# Reshaping a nanobody against a Chryseobacterium XRE regulator

A tyrosine projects from a helix of this target, an XRE family transcriptional regulator from an unclassified Chryseobacterium, and two loops of a 126-residue nanobody meet around it. The structures here are models, and every effect on binding is predicted from them rather than measured.

Target sequence: MIKFKLLEARKRRKYTQEYMAAALYMDISNYSRRENGQIKINRKEWQRLAEVLTIPLEQIYESDDEGFLKDQTMDNHTFGNNSSQNISELQKSIEKLVLEMDKLKEEIHHLKSRNRY

Starting nanobody: QVQLVESGGGSVQAGGSLRLSCAASGNISSLKAVGWFRQAPGKEREGVAALDKIISRTYYADSVKGRFTVSLDNAKNTVYLQMNSLKPEDTALYYCAAALIPGQDLEKILENIDYWGQGTQVTVSA

Folding the sequences together gives this model.
């Protein structure tokens, strides 16, 4: 599952994935896979990410062990054709909504903090 | 919380060398970047060299690249600026500086400086 808190924190700092990868002593593709939830982020890596971003760990930490795919696969062994379609549609909808929410929140915060100018 | 103390300034003839030191004390584990800045009479303060402690990368202004070297002694919590092939235009008050937020280049580090030293004078005579 995409690590949205980590991604959002990185973007707020305007850091590239390359910079984050360098901080973890890995190449960009391996970092990107971690941020996108394709590779697990271990505790040591989480701690280093929080240090690089200069924020508390709890503000970026997201568990990989919990997912709605787990519930589907526990009910049966069917691989993801049916479940994958539903999950893919939900992920697209969530991603779209998150992007819109972030855009609106930034506009509201900028307007409120800049009301003197 | 963090104190920065510069030393090693002085007078030297053109072509000479000096080594500046900046000893850091206090809550130094929070520092993510350290650097050197300078201000010549009648000029604005400018970045000279910096070190990102997170990725161990150094940055230099074009005017000093190849002549100056920034380094860090972790055991002494001291950052150094080795200045070689000094020129009269290097004459300035040199400041040690540190940041709580890492940077991706000299400009980004400069934007986030949290602590400044008092400065040490470097004078290079022709």
């Amino acid at each position: 599952m995409i690590k949205f808190k980590l991604l959002e924190a990185r973007k707020r700092r305007k850091y590239t994935q390359e910079y984050m990868a360098a901080a973890l002593y890995m190449d960009i593709s391996n970092y990107s896979r971690r941020e996108n939830g394709q590779i697990k982020i271990n505790r040591k890596e989480w701690q280093r990410l929080a240090e690089v971003l200069t924020i508390p760990l709890e503000q970026i930490y997201e568990s990989d062990d919990e997912g709605f795919l787990k519930d589907q696969t526990m009910d049966n062994h069917t691989f993801g054709n049916n479940s994958s379609q539903n999950i893919s549609e939900l992920q697209k909808s969530i991603e779209k909504l998150v992007l819109e929410m972030d855009k609106l929140k930034e506009e509201i915060h900028h307007l409120k903090s800049r009301n003197r100018y | 919380q963090v104190q920065l103390v510069e030393s090693g300034g002085g007078s030297v003839q053109a072509g000479g060398s000096l080594r500046l030191s900046c000893a850091a004390s206090g809550n130094i584990s929070s520092l993510k970047a350290v650097g050197w800045f300078r201000q010549a009479p009648g000029k604005e303060r400018e970045g000279v060299a910096a070190l990102d402690k997170i990725i161990s990368r150094t940055y230099y202004a074009d005017s000093v690249k190849g002549r100056f070297t920034v380094s860090l002694d972790n055991a002494k919590n001291t950052v150094y600026l080795q200045m070689n092939s000094l020129k009269p235009e290097d004459t300035a008050l040199y400041y040690c500086a540190a940041a709580l937020i890492p940077g991706q280049d000299l400009e980004k580090i400069l934007e986030n400086i949290d602590y400044w030293g008092q400065g040490t004078q470097v004078t290079v005579s022709a």

Numbering is sequential along each chain, with no antibody scheme. That tyrosine is target Tyr19. From the binder's CDR2, Asp52 hydrogen-bonds to it, Ile55 lies across it and the neighboring alanines, and Ile54 reaches target Arg48 and Val52. From CDR3, Pro102 and Gln104 engage the target loop around Tyr15. All substitutions are in the binder, each made on the current lead, meaning the best design so far.

## Step 1: Gln104→Trp

With Gln104→Trp, predicted association is disfavored relative to the starting design. The glutamine hydrogen-bonds to the backbone of target Lys14 and Thr16 while resting against Tyr15 and Tyr19. The tryptophan variant has no reliable pose, perhaps because the indole is too bulky for this space.

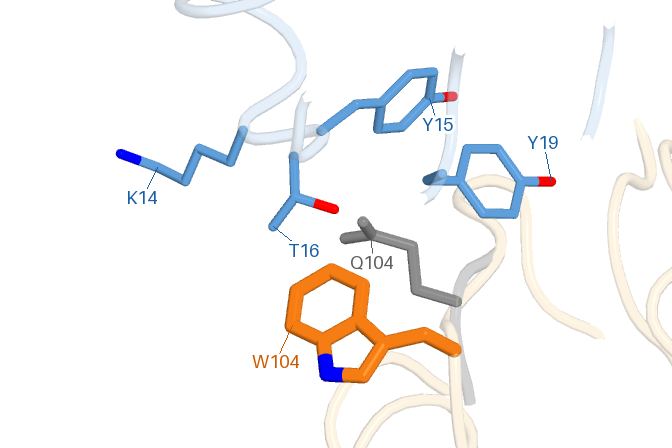
Gln104→Trp beside target Lys14, Tyr15, Thr16 and Tyr19, with the old side chain gray, the new one orange and the target blue. Each close-up shows one of several predicted models, with close polar atoms joined by dashes; the text counts only contacts that most of the models share.

## Step 2: Asp52→Met

The Asp52→Met variant is predicted to bind more weakly than the current lead. Aspartate both touches and hydrogen-bonds to target Tyr19, whereas methionine leaves the binder's placement uncertain. Its thioether is probably a poor replacement for a carboxylate as a hydrogen-bond partner.

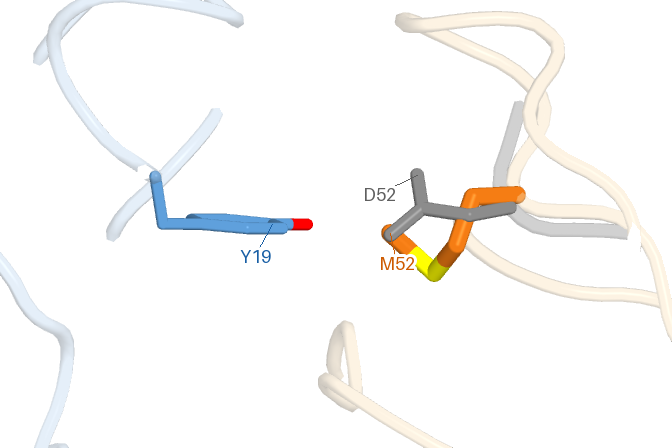
Asp52→Met laid onto the earlier pose, with target Tyr19.

## Step 3: Ile55→Glu/Pro102→Ala

Predicted affinity for Ile55→Glu/Pro102→Ala goes down. Ile55 covers target Tyr19, Ala22 and Ala23, and Pro102 sits against Tyr15 with a backbone hydrogen bond to it. No convincing complex emerges for the variant. A charge on that largely nonpolar patch could be costly, as could a looser CDR3, but the two cannot be separated.

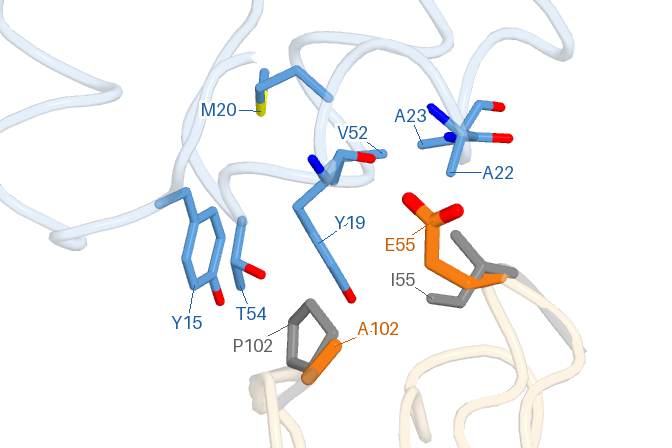
Ile55→Glu/Pro102→Ala laid onto the earlier pose, near target Tyr15, Tyr19, Ala22 and Ala23.

## Step 4: Gly103→Tyr

The computed outcome of Gly103→Tyr is no real change in binding. The glycine only grazes target Tyr19, and the tyrosine finds no lasting partner. The binder shifts, bringing its Ile101 against target Arg13, so it may be accommodating the ring by moving. The starting design remains the lead.

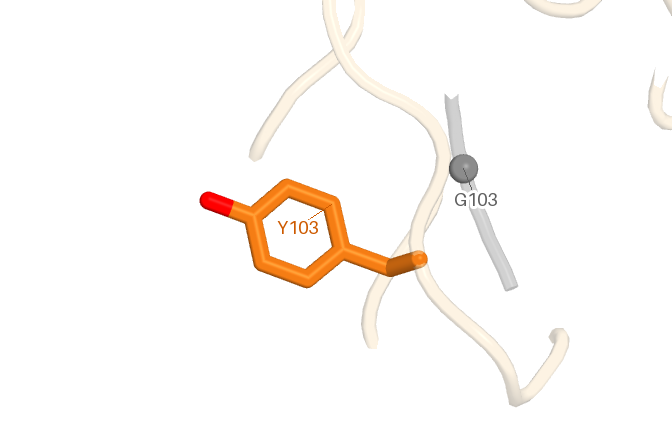
Gly103→Tyr, with no target residue close enough to draw.

## Step 5: Asp52→Trp

For the binder carrying Asp52→Trp, association is predicted to be less favorable than for the lead. A large ring replaces the carboxylate bonded to target Tyr19, and no dependable pose results. As with methionine, extra hydrophobic surface apparently cannot replace that short polar contact.

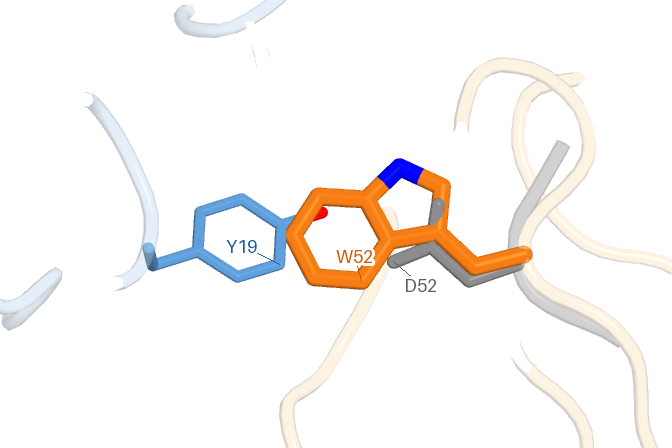
Asp52→Trp laid onto the earlier pose, with target Tyr19.

## Step 6: Gly103→Arg/Lys108→Arg

The Gly103→Arg/Lys108→Arg variant is expected to bind on par with the lead. Gly103 scarcely meets the target and Lys108 has no stable contact, and neither arginine establishes one. The pose moves, placing binder Ile101 against target Tyr15, without net benefit.

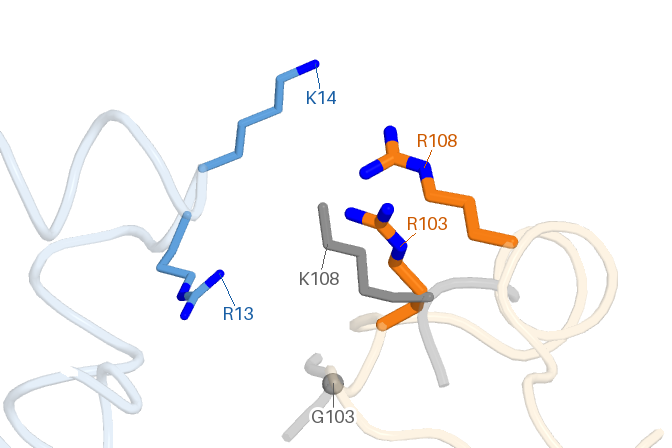
Gly103→Arg/Lys108→Arg with target Arg13 and Lys14.

## Step 7: Leu100→Arg/Lys108→Gln

Predicted affinity for Leu100→Arg/Lys108→Gln rises sharply, and this becomes the current lead. Arg100 merely brushes target Thr54, as the leucine did. Gln108, unlike the idle lysine, hydrogen-bonds to the backbone of target Arg13 and Lys14 and leans on Tyr15. Elsewhere, binder Lys32 in CDR1 bonds to target Thr54 and the Glu51 backbone, and Ile101 meets Arg13.

A neutral amide plausibly approaches this positively charged stretch more easily than lysine or arginine does. Neither substitution is tested alone, however, so the credit belongs to the pair.

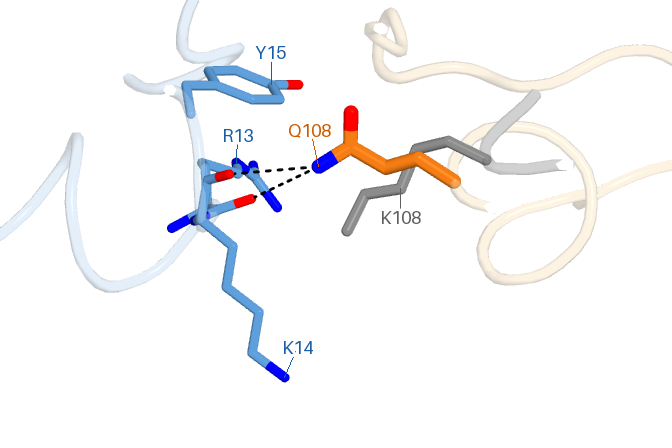
Lys108→Gln with target Arg13, Lys14 and Tyr15.

## Step 8: Ile55→Pro

The modelled outcome of Ile55→Pro is a large loss of binding. Proline still touches target Tyr19, Ala22 and Ala23, but other contacts suffer. Binder Asp52 stops packing against Tyr19, Ile54 loses its backbone bond to Arg48, and Gln104 loses a bond to Thr16. A new bond from the Gly103 backbone to Tyr19 does not compensate. Proline's constrained backbone may distort CDR2.

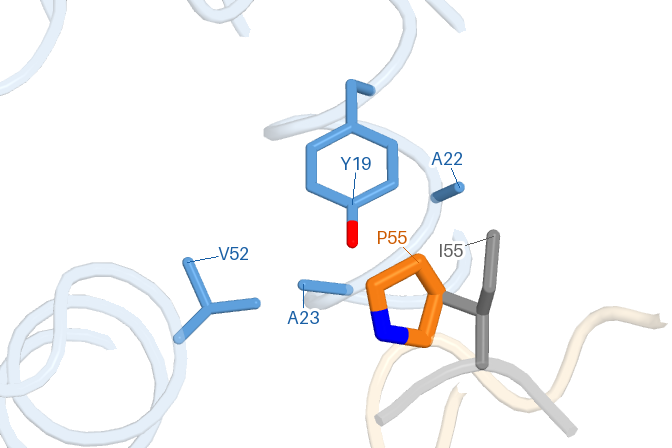
Ile55→Pro with target Tyr19, Ala22, Ala23 and Val52.

## Step 9: Ile101→Val/Pro102→His

With Ile101→Val/Pro102→His, predicted association is strongly disfavored. In the lead, Ile101 lies against target Arg13 and Thr54, while Pro102 contacts Tyr15 and Tyr19. The variant cannot be placed with confidence. Valine's shorter reach, histidine's different shape or both may be responsible.

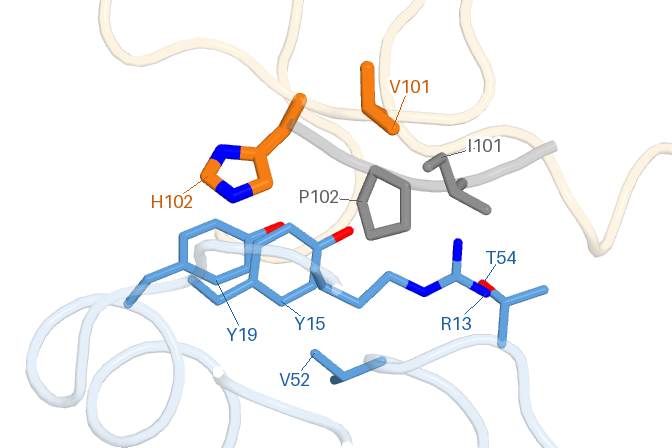
Ile101→Val/Pro102→His with target Arg13, Tyr15, Tyr19, Val52 and Thr54.

## Step 10: Ile101→Leu

The Ile101→Leu variant is predicted to bind more strongly, and it takes over as the lead. Leucine keeps the same partners, target Arg13 and Thr54, and binder Ile54 gains contact with Tyr19. Moving the branch one carbon outward may improve the fit, though the contacts alone explain little.

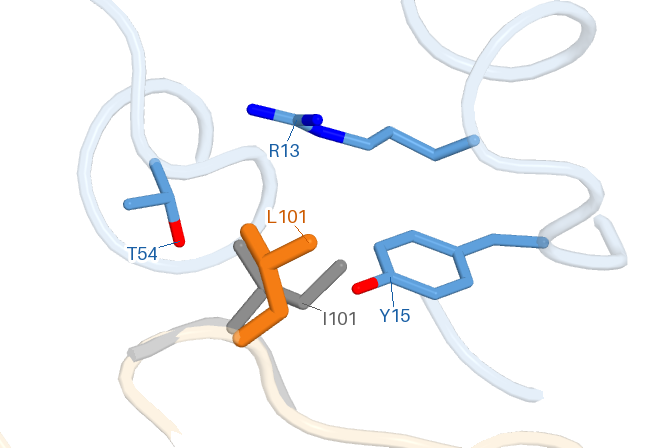
Ile101→Leu with target Arg13, Tyr15 and Thr54.

## Step 11: Gln104→Ile

Predicted affinity for Gln104→Ile stays about the same, so the lead keeps glutamine. Isoleucine gives up the hydrogen bonds to target Lys14 and Thr16 but still nestles against Tyr15 and Tyr19. Binder Arg57 gains a salt bridge to target Glu18, while Ile54 leaves Ala23. The hydrogen bonds seem dispensable when a modest side chain still fits both rings.

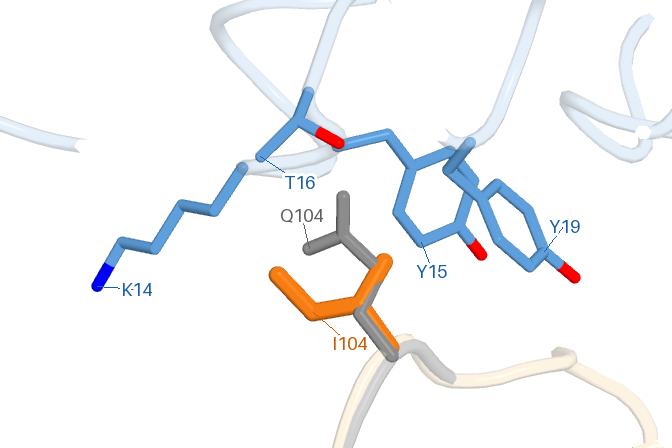
Gln104→Ile with target Lys14, Tyr15, Thr16 and Tyr19, the old binder laid onto the new pose.

## Step 12: Asp52→Trp

On the current lead, the computed outcome of Asp52→Trp is a large loss of binding. The aspartate's bond to target Tyr19 is removed, and again there is no trustworthy pose. Improvements elsewhere apparently do not make this position more tolerant.

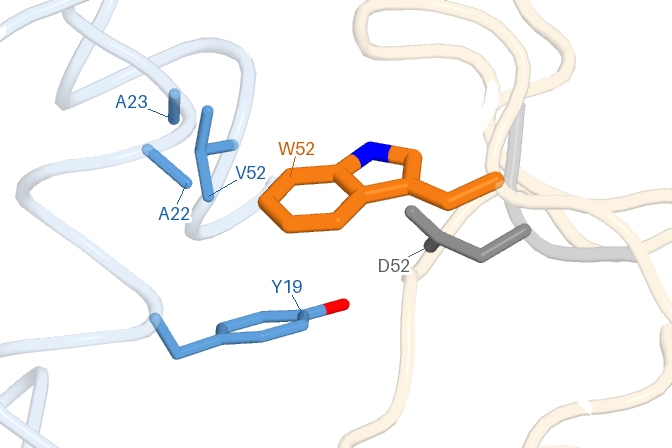
Asp52→Trp with target Tyr19, Ala22, Ala23 and Val52.

## Step 13: Gln104→Lys

For Gln104→Lys, modelled association is less favorable than for the lead. Lysine touches target Thr16 and Tyr19 but loses the glutamine's hydrogen bonds and its contact with Tyr15. Binder Ile54 trades Tyr19 and Ala23 for Glu51, and Arg57 pairs with Glu18. Isoleucine also lacks those hydrogen bonds, so losing Tyr15 or adding charge near target Lys14 is the likelier cause.

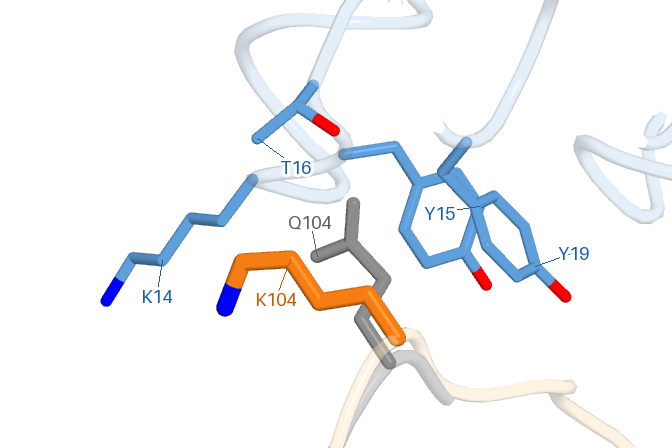
Gln104→Lys with target Lys14, Tyr15, Thr16 and Tyr19.

## Step 14: Gly103→Tyr

The Gly103→Tyr variant is now expected to bind far more weakly than the lead. The glycine hardly touches target Tyr19, yet replacing it leaves no credible pose. In step 4 the same substitution was tolerated with a shift. Perhaps the more extensively anchored CDR3 can no longer move without giving up useful contacts.

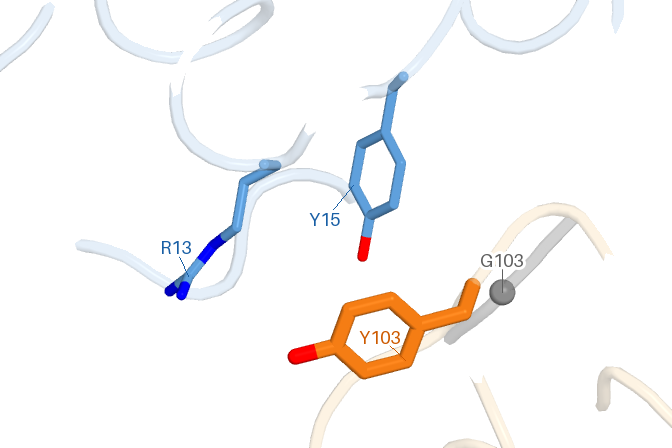
Gly103→Tyr laid onto the earlier pose, with target Arg13 and Tyr15.

## Step 15: Ile55→Thr

Predicted affinity for Ile55→Thr goes up, making this the new lead. Threonine keeps the contacts with target Tyr19, Ala22 and Ala23. Binder Arg57 forms the salt bridge to Glu18, Ile54 exchanges Tyr19 for Glu51, and Pro102 no longer packs against Tyr15.

A smaller branched residue may let CDR2 settle without proline's backbone constraint. The salt bridge alone is an unlikely explanation, since it appears in steps 11 and 13 without a gain.

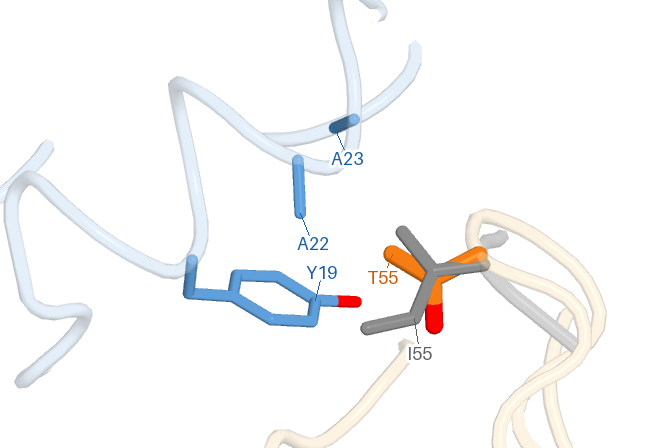
Ile55→Thr with target Tyr19, Ala22 and Ala23.

## Step 16: Pro102→Tyr

The predicted outcome of Pro102→Tyr is essentially unchanged binding, and proline stays. Tyrosine retains the backbone bond to target Tyr15, hydrogen-bonds to Glu51, and lies against Glu51 and Val52. Binder Lys32 swaps its hydrogen bonds for a salt bridge to Glu51 and packing on Thr54, while Ile54 loses Glu51. The gains and losses appear to cancel.

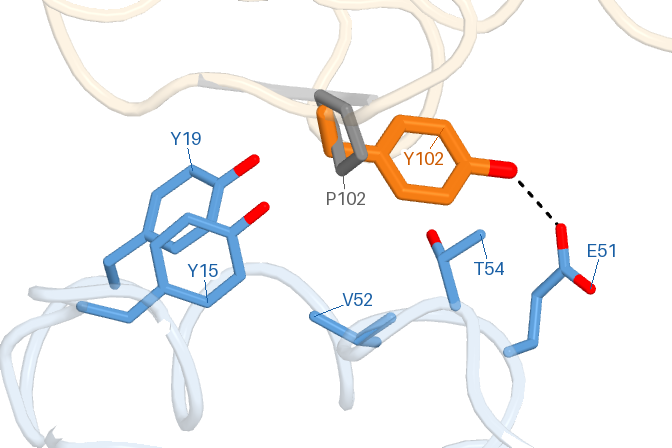
Pro102→Tyr with target Tyr15, Tyr19, Glu51, Val52 and Thr54, the old binder laid onto the new pose.

## The final design and what the target wants

The best design carries Ile55→Thr/Leu100→Arg/Ile101→Leu/Lys108→Gln. It has a confidently modelled interface and is predicted to bind far better than the start.

Final nanobody: QVQLVESGGGSVQAGGSLRLSCAASGNISSLKAVGWFRQAPGKEREGVAALDKITSRTYYADSVKGRFTVSLDNAKNTVYLQMNSLKPEDTALYYCAAARLPGQDLEQILENIDYWGQGTQVTVSA

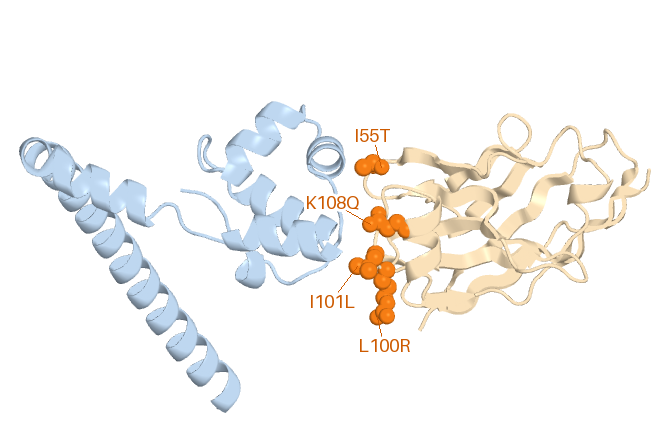
The final complex, with the target pale blue, the binder pale orange and the changed side chains as orange spheres.

Around target Tyr19, the predictions favor a short hydrogen-bonding partner, binder Asp52, and a compact branched residue at 55, where threonine does best. Binder Ile54 covers target Ala23, Glu51 and Val52, while Lys32 and Arg57 add polar contacts, though none of these is varied.

Along the target's Arg13 to Thr16 stretch, they favor leucine at binder position 101 and a medium-sized, uncharged residue at 104 that touches both tyrosines. Gln108 bonds to the target backbone here and is favored together with Arg100. Position 102 keeps its backbone bond to Tyr15 as either proline or tyrosine.

The predictions argue against large hydrophobic residues at 52, proline at 55, tryptophan or lysine at 104, and tyrosine in place of Gly103 once CDR3 is well anchored.